# Fitting a minibinder to a Sphingomonas integron cassette protein

This site asks a binder to pair with an exposed strand edge and cover aromatic and aliphatic side chains, all amid carboxylates that are costly to pull out of water. The target is an integron gene cassette protein from an unclassified Sphingomonas, and its partner is an 87-residue minibinder. Every structure and outcome here is computed, not measured.

Target sequence: MLRGKNFATGSAGPILSEIAARVSKIAGPGAGDAFLYAEADDGWVAPFVFKDLAESVAYRMLEEDTLCAELSGEILNLWYSAPPDQKWNAVIMTVSGNTFDARFQYAEGWDESEDEADRCNRMVKAKFGDKPITYPTDPL

Starting binder: LKGGPPYIRTEFNLGGLEYHLIFSIKDEEEAEEIAEFIEEFQEEYGVEFEVSVEYDEKSGTYKFRVIKPKIRELEELMRRILEEFYQ

Computed backbone of the complex, before any changes:
């Protein structure tokens, strides 16, 4: 067993904390958890952020270049910090108040034919069950 | 039936950041409606996107990719698409 296999509980801690702070900011205030699903690879990141509300799980927009770039940049930093034999395909994070939980999905068992957004929806449903997902409707 | 929600992929390269708005549409008629909606958005807002639409035979969906170096216009388009087609 390589010592780096438990990468997320060791050397990645400070980066994960920065990600959690940005996820919480994007998800917004309120008692419910914030949830991140993100896929990454060399040079790119696709983050999805949700907020658990009383009767729904709300999908959050990244709103501006700074917020999107900062979150994506920290997730990519996390990805590059993983050893070559422990590069993950996706990170799943729940932020609860001042604490967070993070886990990773790796290439083993990865279904490349499944769309990124469909994989995200499976993770959201696994976390929140039959709770409906709502999308932003804020007019401009 | 649509796939999952539209999302933003951020690409990091030597030239800076590039954003890709990505979503998949199963119904051909709806995909045509959304393609026209994107054309109308570009004319109304005076913006130019790089737009590609490809049919993915494995999933049976039309995959849209809309590319811009600035996210603000992509997120406005994303919000409009969510409102008109994902409700």
């Amino acid at each position: 067993m390589l010592r780096g296999k438990n990468f997320a509980t060791g050397s990645a801690g400070p980066i994960l904390s920065e990600i959690a702070a940005r996820v919480s900011k994007i998800a917004g205030p309120g008692a419910g958890d914030a949830f991140l699903y993100a896929e990454a690879d060399d040079g790119w990141v696709a983050p999805f952020v949700f907020k658990d509300l009383a009767e729904s799980v709300a999908y959050r927009m990244l709103e501006e270049d700074t917020l999107c770039a900062e979150l994506s940049g920290e997730i990519l930093n996390l990805w590059y910090s993983a050893p070559p034999d422990q590069k993950w395909n996706a990170v799943i994070m729940t932020v609860s108040g001042n604490t967070f939980d993070a886990r990773f999905q790796y290439a083993e068992g990865w279904d490349e034919s499944e769309d990124e957004a469909d994989r995200c929806n499976r993770m959201v449903k696994a976390k929140f069950g039959d709770k409906p997902i709502t999308y932003p409707t804020d007019p401009l | 039936l649509k796939g999952g929600p539209p999302y933003i992929r951020t690409e990091f390269n030597l030239g800076g950041l590039e954003y890709h708005l990505i979503f998949s549409i199963k119904d051909e008629e709806e995909a045509e409606e959304i393609a026209e909606f994107i054309e109308e958005f570009q004319e109304e807002y005076g913006v130019e996107f790089e737009v590609s639409v490809e049919y993915d035979e494995k999933s049976g969906t039309y995959k849209f990719r809309v590319i811009k170096p600035k996210i603000r216009e992509l997120e406005e388009l994303m919000r409009r698409i969510l409102e008109e087609f994902y409700q």

The binder's first strand makes backbone hydrogen bonds to target Gly43 and Val45, while its second helix lies across target Tyr59, Met61 and Tyr135. Each variant is built on, and compared with, the best design so far, which I call the incumbent.

## K63R+L82H

Binder Lys63, on strand 4, pairs with target Asp115, and Leu82, on helix 2, rests against target Tyr135 and Pro136. For this variant, predicted binding deteriorates sharply. The arginine switches to target Glu116, the histidine keeps only Tyr135, and the binder's N-terminal loop releases target Tyr59. A polar ring may suit the leucine's niche poorly, though neither change is isolated.

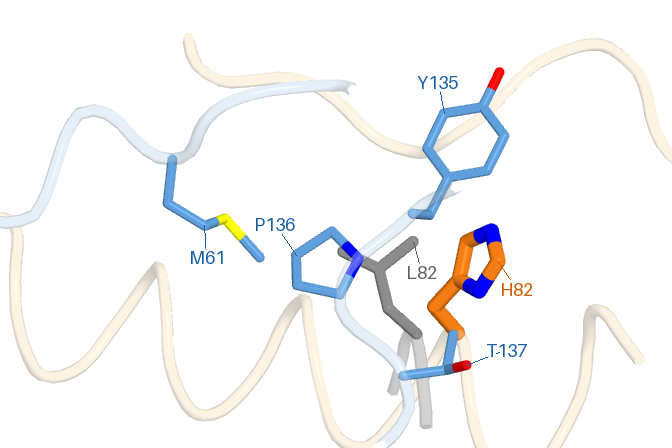
L82H beside target Met61, Tyr135 and Pro136, with the old side chain gray, the new one orange and target residues blue. Here and below, any dashes link polar atoms that lie close in one sampled model; the text follows the consensus of the predictions, so the two can differ.

## I8Q+E11K

On binder strand 1, Ile8 grazes a nonpolar patch including target Val45, Pro47 and Leu62, while Glu11 lies against target Trp44. If both changes are made, binding is predicted to be far poorer. No reliable pose emerges, so I can only suspect that an amide fits that patch badly.

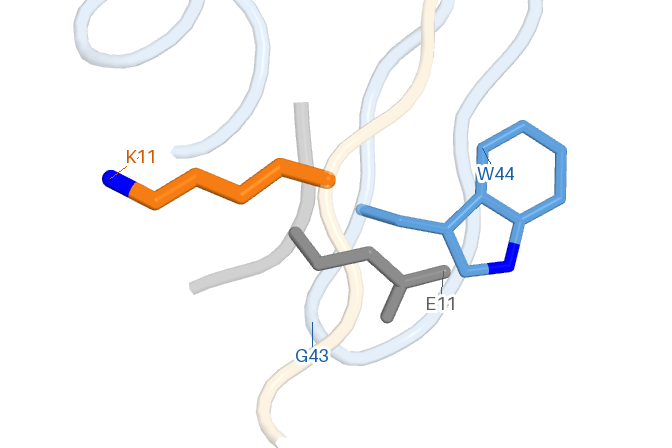
E11K near target Gly43 and Trp44, with the variant laid onto the incumbent's pose.

## R9Y+R79W

Binder Arg9, on strand 1, covers target Trp44 and pairs with Glu116; Arg79, on helix 2, meets target Asp138. The variant's modelled grip loosens. The tyrosine keeps Trp44 without the salt bridge, and the tryptophan spreads over target Met61 and Thr137 through Pro139. Hydrogen bonds to target Asp65 and Asp118 disappear, so the added surface may come at a cost elsewhere.

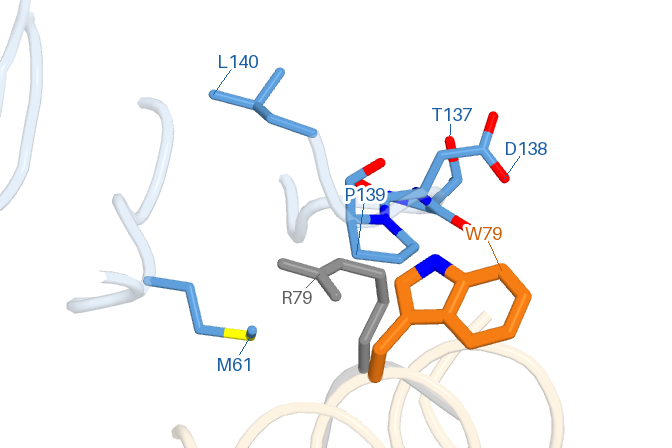
R79W with target Met61 and Thr137 through Leu140.

## Y7I+R79H

Binder Tyr7, on strand 1, nestles among target Ala46, Phe48 and Ala117 and hydrogen-bonds to Glu116; binder Arg79 touches target Asp138. The new sequence is expected to bind far more loosely. It cannot be placed with confidence. Losing the tyrosine's ring and hydroxyl is a plausible cause, but the histidine may contribute.

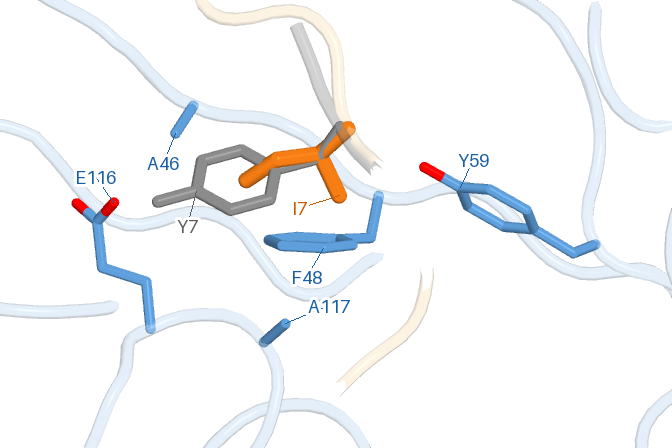
Y7I laid onto the incumbent's pose, near target Ala46, Phe48 and Glu116.

## R9F+E75G

Binder Arg9 contacts target Trp44 and Glu116, while Glu75, on helix 2, lies over target Met61 and hydrogen-bonds to the backbone of Leu62 and Glu63. The predicted verdict is a loss. Phenylalanine retains only Trp44, and glycine scarcely reaches Glu63. The missing contacts could matter, as could glycine's poor support for a helix.

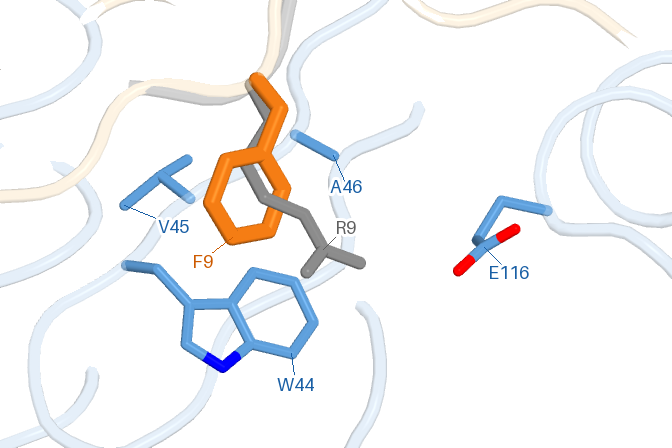
R9F beside target Trp44 and Glu116.

## P6L+E75V

The binder is altered at Pro6, whose loop backbone hydrogen-bonds to target Tyr59, and at Glu75, over target Met61 through Glu63. Its computed grip is thereby greatly loosened. The pose shifts, leaving the leucine brushing target Tyr135 and the valine brushing Met61. Proline's rigidity may have held the loop in register.

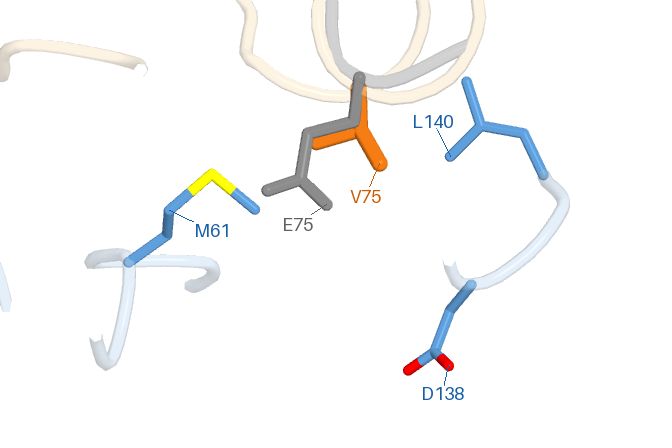
E75V near target Met61, Asp138 and Leu140, with the old binder laid onto the new pose.

## F64I+E75V

Binder Phe64, on strand 4, has no lasting target contact, and Glu75 bonds to the backbone of target Leu62 and Glu63. For this variant, predicted binding improves, and it becomes the incumbent. Val75 sits against target Met61 and Glu63, Ile64 stays off the interface, and binder Tyr19 gains target Asp65.

Removing a carboxylate beside an acidic loop may help, as may altered packing within the binder. Since valine is acceptable here, P6L looks the likelier culprit in the previous variant.

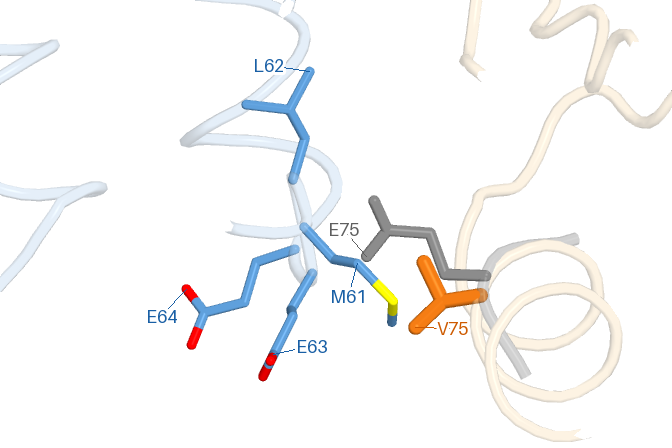
E75V against target Met61 through Glu64.

## E11Q+K26E

Binder Glu11 leans on target Trp44, and binder Lys26, in a loop, pairs with target Asp118. With both changed, binding is expected to be poorer. The glutamine only skims target Gly43 and Trp44, and Glu26 makes no stable contact. Reversing a charge beside an aspartate is probably unfavorable, though thinner cover of Trp44 may also count.

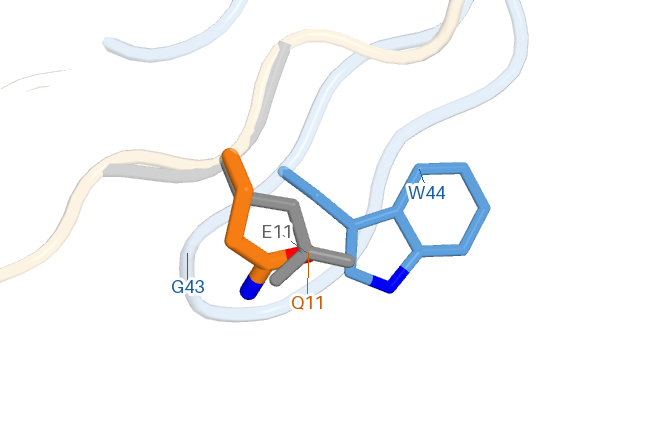
E11Q beside target Gly43 and Trp44.

## L82F+E83Q

On binder helix 2, Leu82 touches target Tyr135 and Pro136, and Glu83 touches target Thr137. The predicted grip tightens, and both changes carry forward. Phe82 keeps the leucine's partners and adds target Tyr59 and Met61, while Gln83 stays on Thr137. The larger ring seems to fill this hydrophobic niche better, but shedding a negative charge near target Asp138 could share the credit.

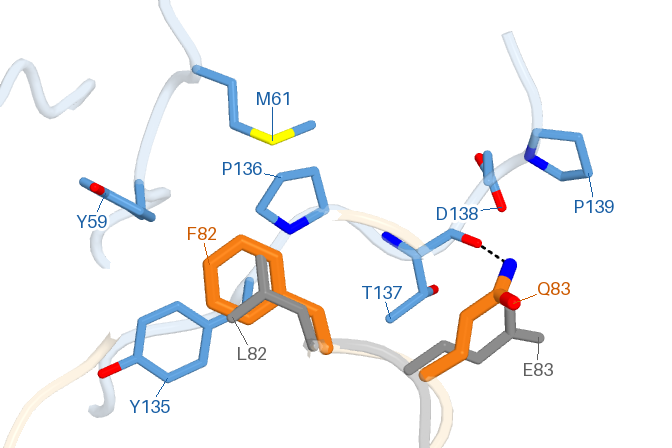
L82F+E83Q among target Tyr59, Met61 and Tyr135 through Pro139.

## S24L

Binder Ser24, on strand 2, hydrogen-bonds to target Asp115. The sequence containing S24L is predicted to bind more tightly and becomes the incumbent. Leucine lies along target Asp115, Glu116 and Ala117; binder Pro5 gains target Phe48 and Ala117, and binder Lys26 pairs with Asp115.

This change stands alone, so the credit is its own. Broader packing apparently outweighs losing both the serine's hydrogen bond and binder Arg9's salt bridge. Even an acidic stretch offers methylene and methyl groups to cover.

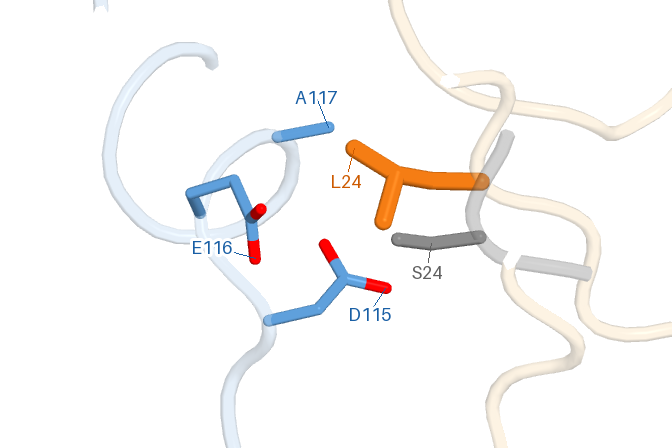
S24L against target Asp115, Glu116 and Ala117.

## F12W+L24A

Binder Phe12, on strand 1, fits against target Gly43, Ser72, Gly73 and Leu76, and Leu24 spans target Asp115 through Ala117. The computed verdict is a loss. Tryptophan preserves the backbone bond to Gly43 but not the packing there, and alanine reaches only Asp115. Shortening the leucine probably surrenders its benefit, leaving the tryptophan's own effect uncertain.

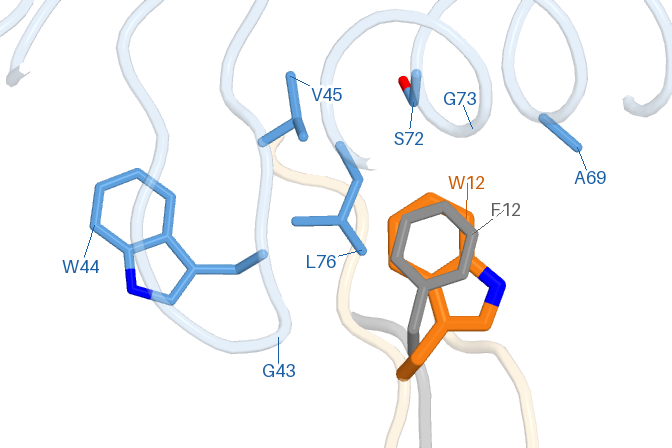
F12W among target Gly43, Ser72, Gly73 and Leu76.

## I8E+T10V

The binder's first strand is altered at Ile8, lightly touching target Val45, Pro47, Leu62 and Cys68, and at Thr10, which hydrogen-bonds to target Ser72 and the Val45 backbone. Its predicted grip is thereby severely loosened, and no dependable pose remains. Both variants that make position 8 polar fare this way, suggesting it needs a hydrophobe, though losing the threonine hydroxyl could also hurt.

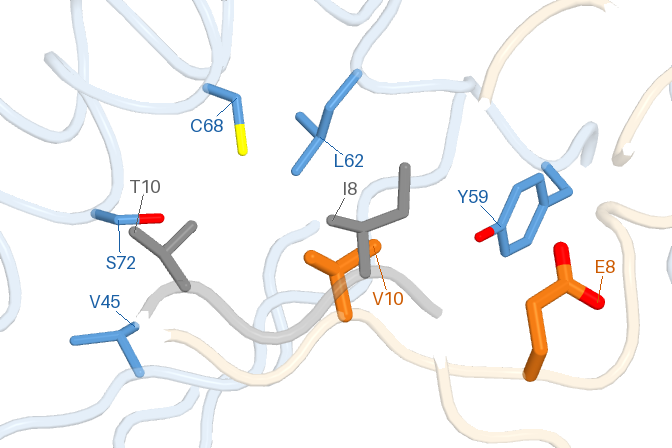
I8E+T10V laid onto the incumbent's pose, near target Val45, Leu62, Cys68 and Ser72.

## I71H+Y86H

Binder Ile71, on helix 2, contacts target Leu62, Glu64, Asp65 and Cys68, while Tyr86, near the binder's end, meets target Tyr135. For this variant, modelled binding deteriorates. His71 keeps most of those neighbors and hydrogen-bonds to the Leu62 backbone, and His86 stays on Tyr135. The contacts explain little, although binder Met78 does lose target Tyr59.

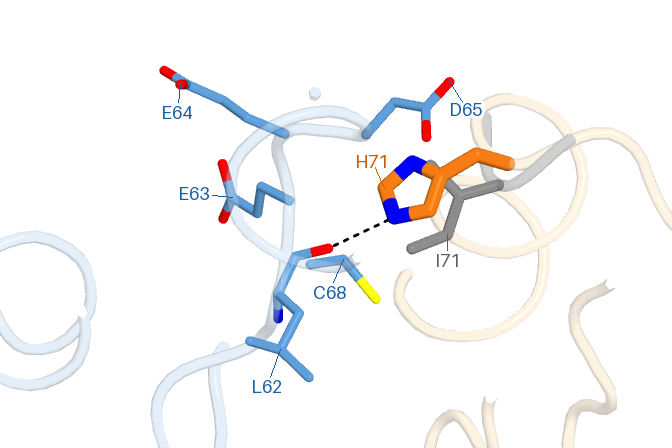
I71H beside target Leu62 through Asp65 and Cys68.

## T61H

Binder Thr61, on strand 4, sits against target Asp115 and hydrogen-bonds to it. If T61H is made, binding is expected to be much poorer. Histidine finds no steady partner, binder Lys26 loses Asp115, and binder Pro5 and Leu24 lose target Ala117. I infer that the ring cannot fit where the small hydroxyl side chain did, and unsettles the neighborhood.

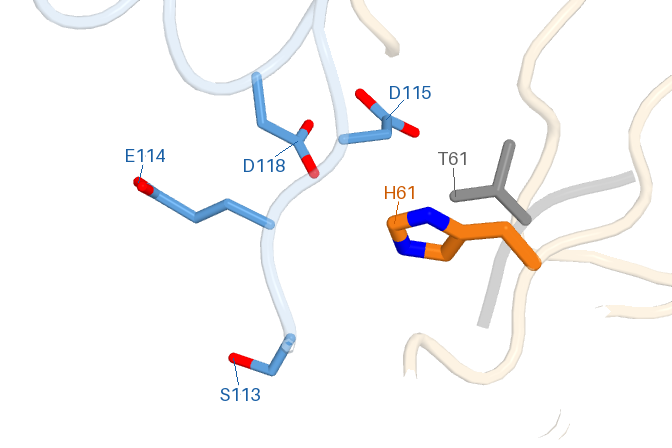
T61H near target Ser113, Glu114, Asp115 and Asp118.

## E11G+M78A

Binder Glu11 now only brushes target Gly43 and Trp44, whereas Met78, on helix 2, covers target Tyr59 and Met61. The variant's computed grip loosens greatly. Glycine remains marginal, alanine reaches nothing consistently, and binder Thr10 loses its bond to target Ser72. An emptied hydrophobic contact and a more flexible strand are both reasonable explanations.

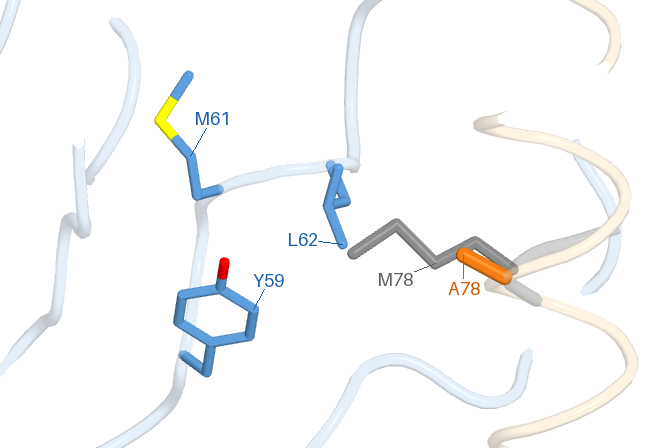
M78A opposite target Tyr59, Met61 and Leu62.

## I22T

Binder Ile22, on strand 2, makes glancing contact with target Glu116. The sequence containing I22T is predicted to bind about as tightly, so the incumbent stays. Threonine has no persistent target contact, which suggests that the original touch contributes little.

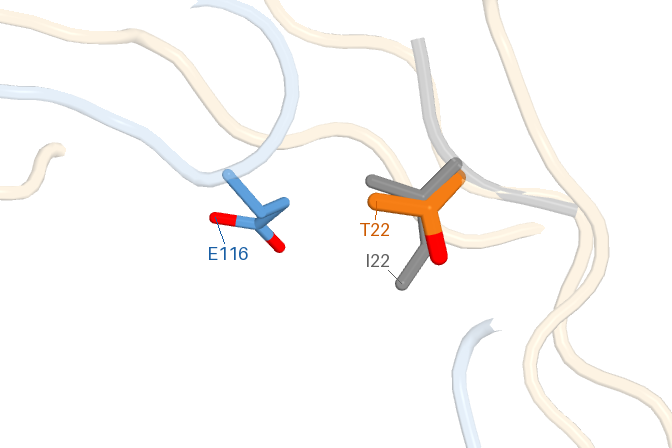
I22T near target Glu116.

## R72S+E76Q

On binder helix 2, Arg72 just reaches target Asp65, and Glu76 just reaches target Leu140. The predicted verdict is neutral, and neither change is kept. Serine remains at the fringe, and glutamine settles against Leu140, a terminal residue perhaps too mobile to offer much.

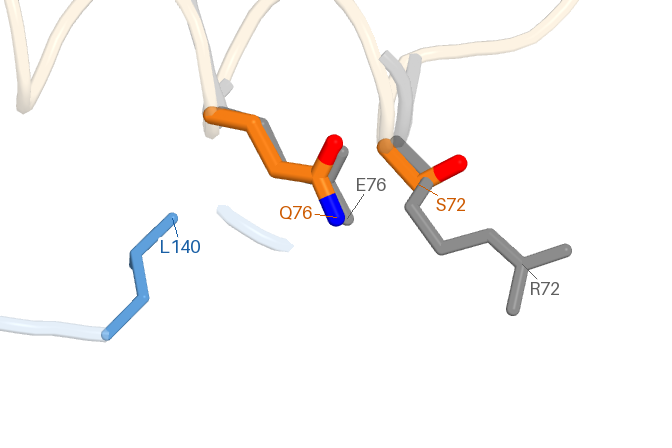
R72S+E76Q with target Leu140.

## P6Q+F12Y

The binder is altered at Pro6, backbone-bonded to target Tyr59, and at Phe12, lodged between target Gly43 and the helix bearing Gly73. Its modelled grip is thereby greatly loosened. The pose moves: Tyr12's backbone pairs with target Val45 instead of Gly43, and Gln6 merely grazes target Tyr135. Both replacements of Pro6 accompany a shift, which again implicates the proline without clearing the added hydroxyl.

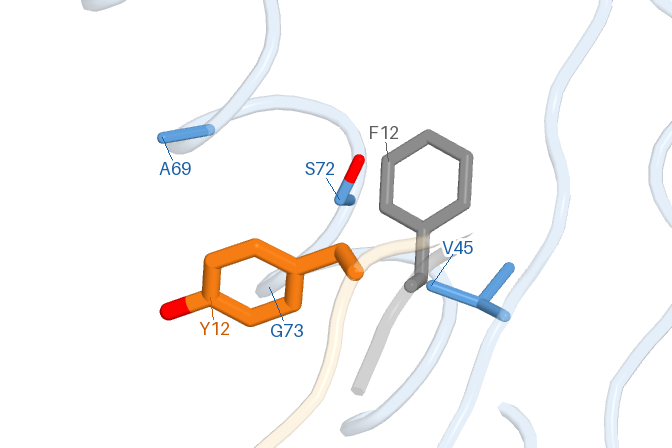
F12Y near target Val45, Ala69 and Ser72, with the old binder laid onto the new pose.

## K63E+K70E

Binder Lys63 now pairs with target Glu116, and Lys70, in a binder loop, hardly reaches target Asp65. For this variant, predicted binding persists essentially unchanged, and the incumbent stands. Binder Glu63 loses contact, while Glu70 stays marginal. These positions are presumably exposed enough for water to screen their charges.

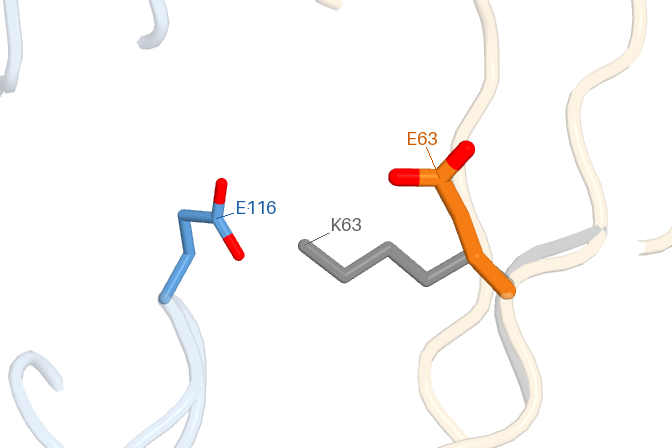
K63E near target Glu116.

## The design with S24L+F64I+E75V+L82F+E83Q

The best design overall carries these five changes. It is predicted to bind far better than the start, with a confidently modelled interface.

Final binder: LKGGPPYIRTEFNLGGLEYHLIFLIKDEEEAEEIAEFIEEFQEEYGVEFEVSVEYDEKSGTYKIRVIKPKIRELVELMRRIFQEFYQ

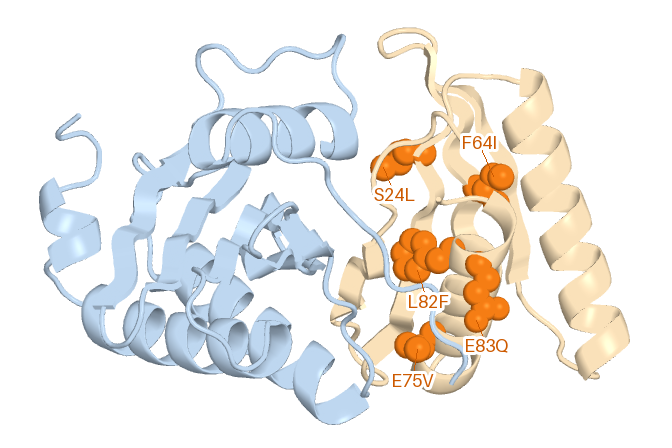
The final complex, with the target pale blue, the binder pale orange and side chains that differ from the start as orange spheres.

## What this target wants

The predictions favor keeping the binder's first strand and preceding loop in register. That means Pro5 and Pro6 at target Tyr59, Tyr7 over target Phe48, a hydrophobe at position 8, Thr10 bonded to target Val45 and Ser72, and Phe12 against target Gly73 and Leu76. These preferences rest on contacts and paired changes, so each is tentative.

Along helix 2, they favor nonpolar side chains: binder Ile71 and Val75 beside the acidic loop, and Met78 and Phe82 over target Tyr59 and Met61. The cleanest evidence lies around target Asp115, where leucine beats serine at binder position 24 and threonine far outperforms histidine at 61. Binder Lys26 supplies a nearby positive charge that seems worth keeping.

Binder positions 22, 63, 70, 72 and 76 show some latitude, so not every modelled salt bridge matters. The predictions argue against replacing binder Pro6, making position 8 polar, crowding position 61, or trading the hydrophobic contacts at 24, 71, 78 and 82 for small or polar side chains.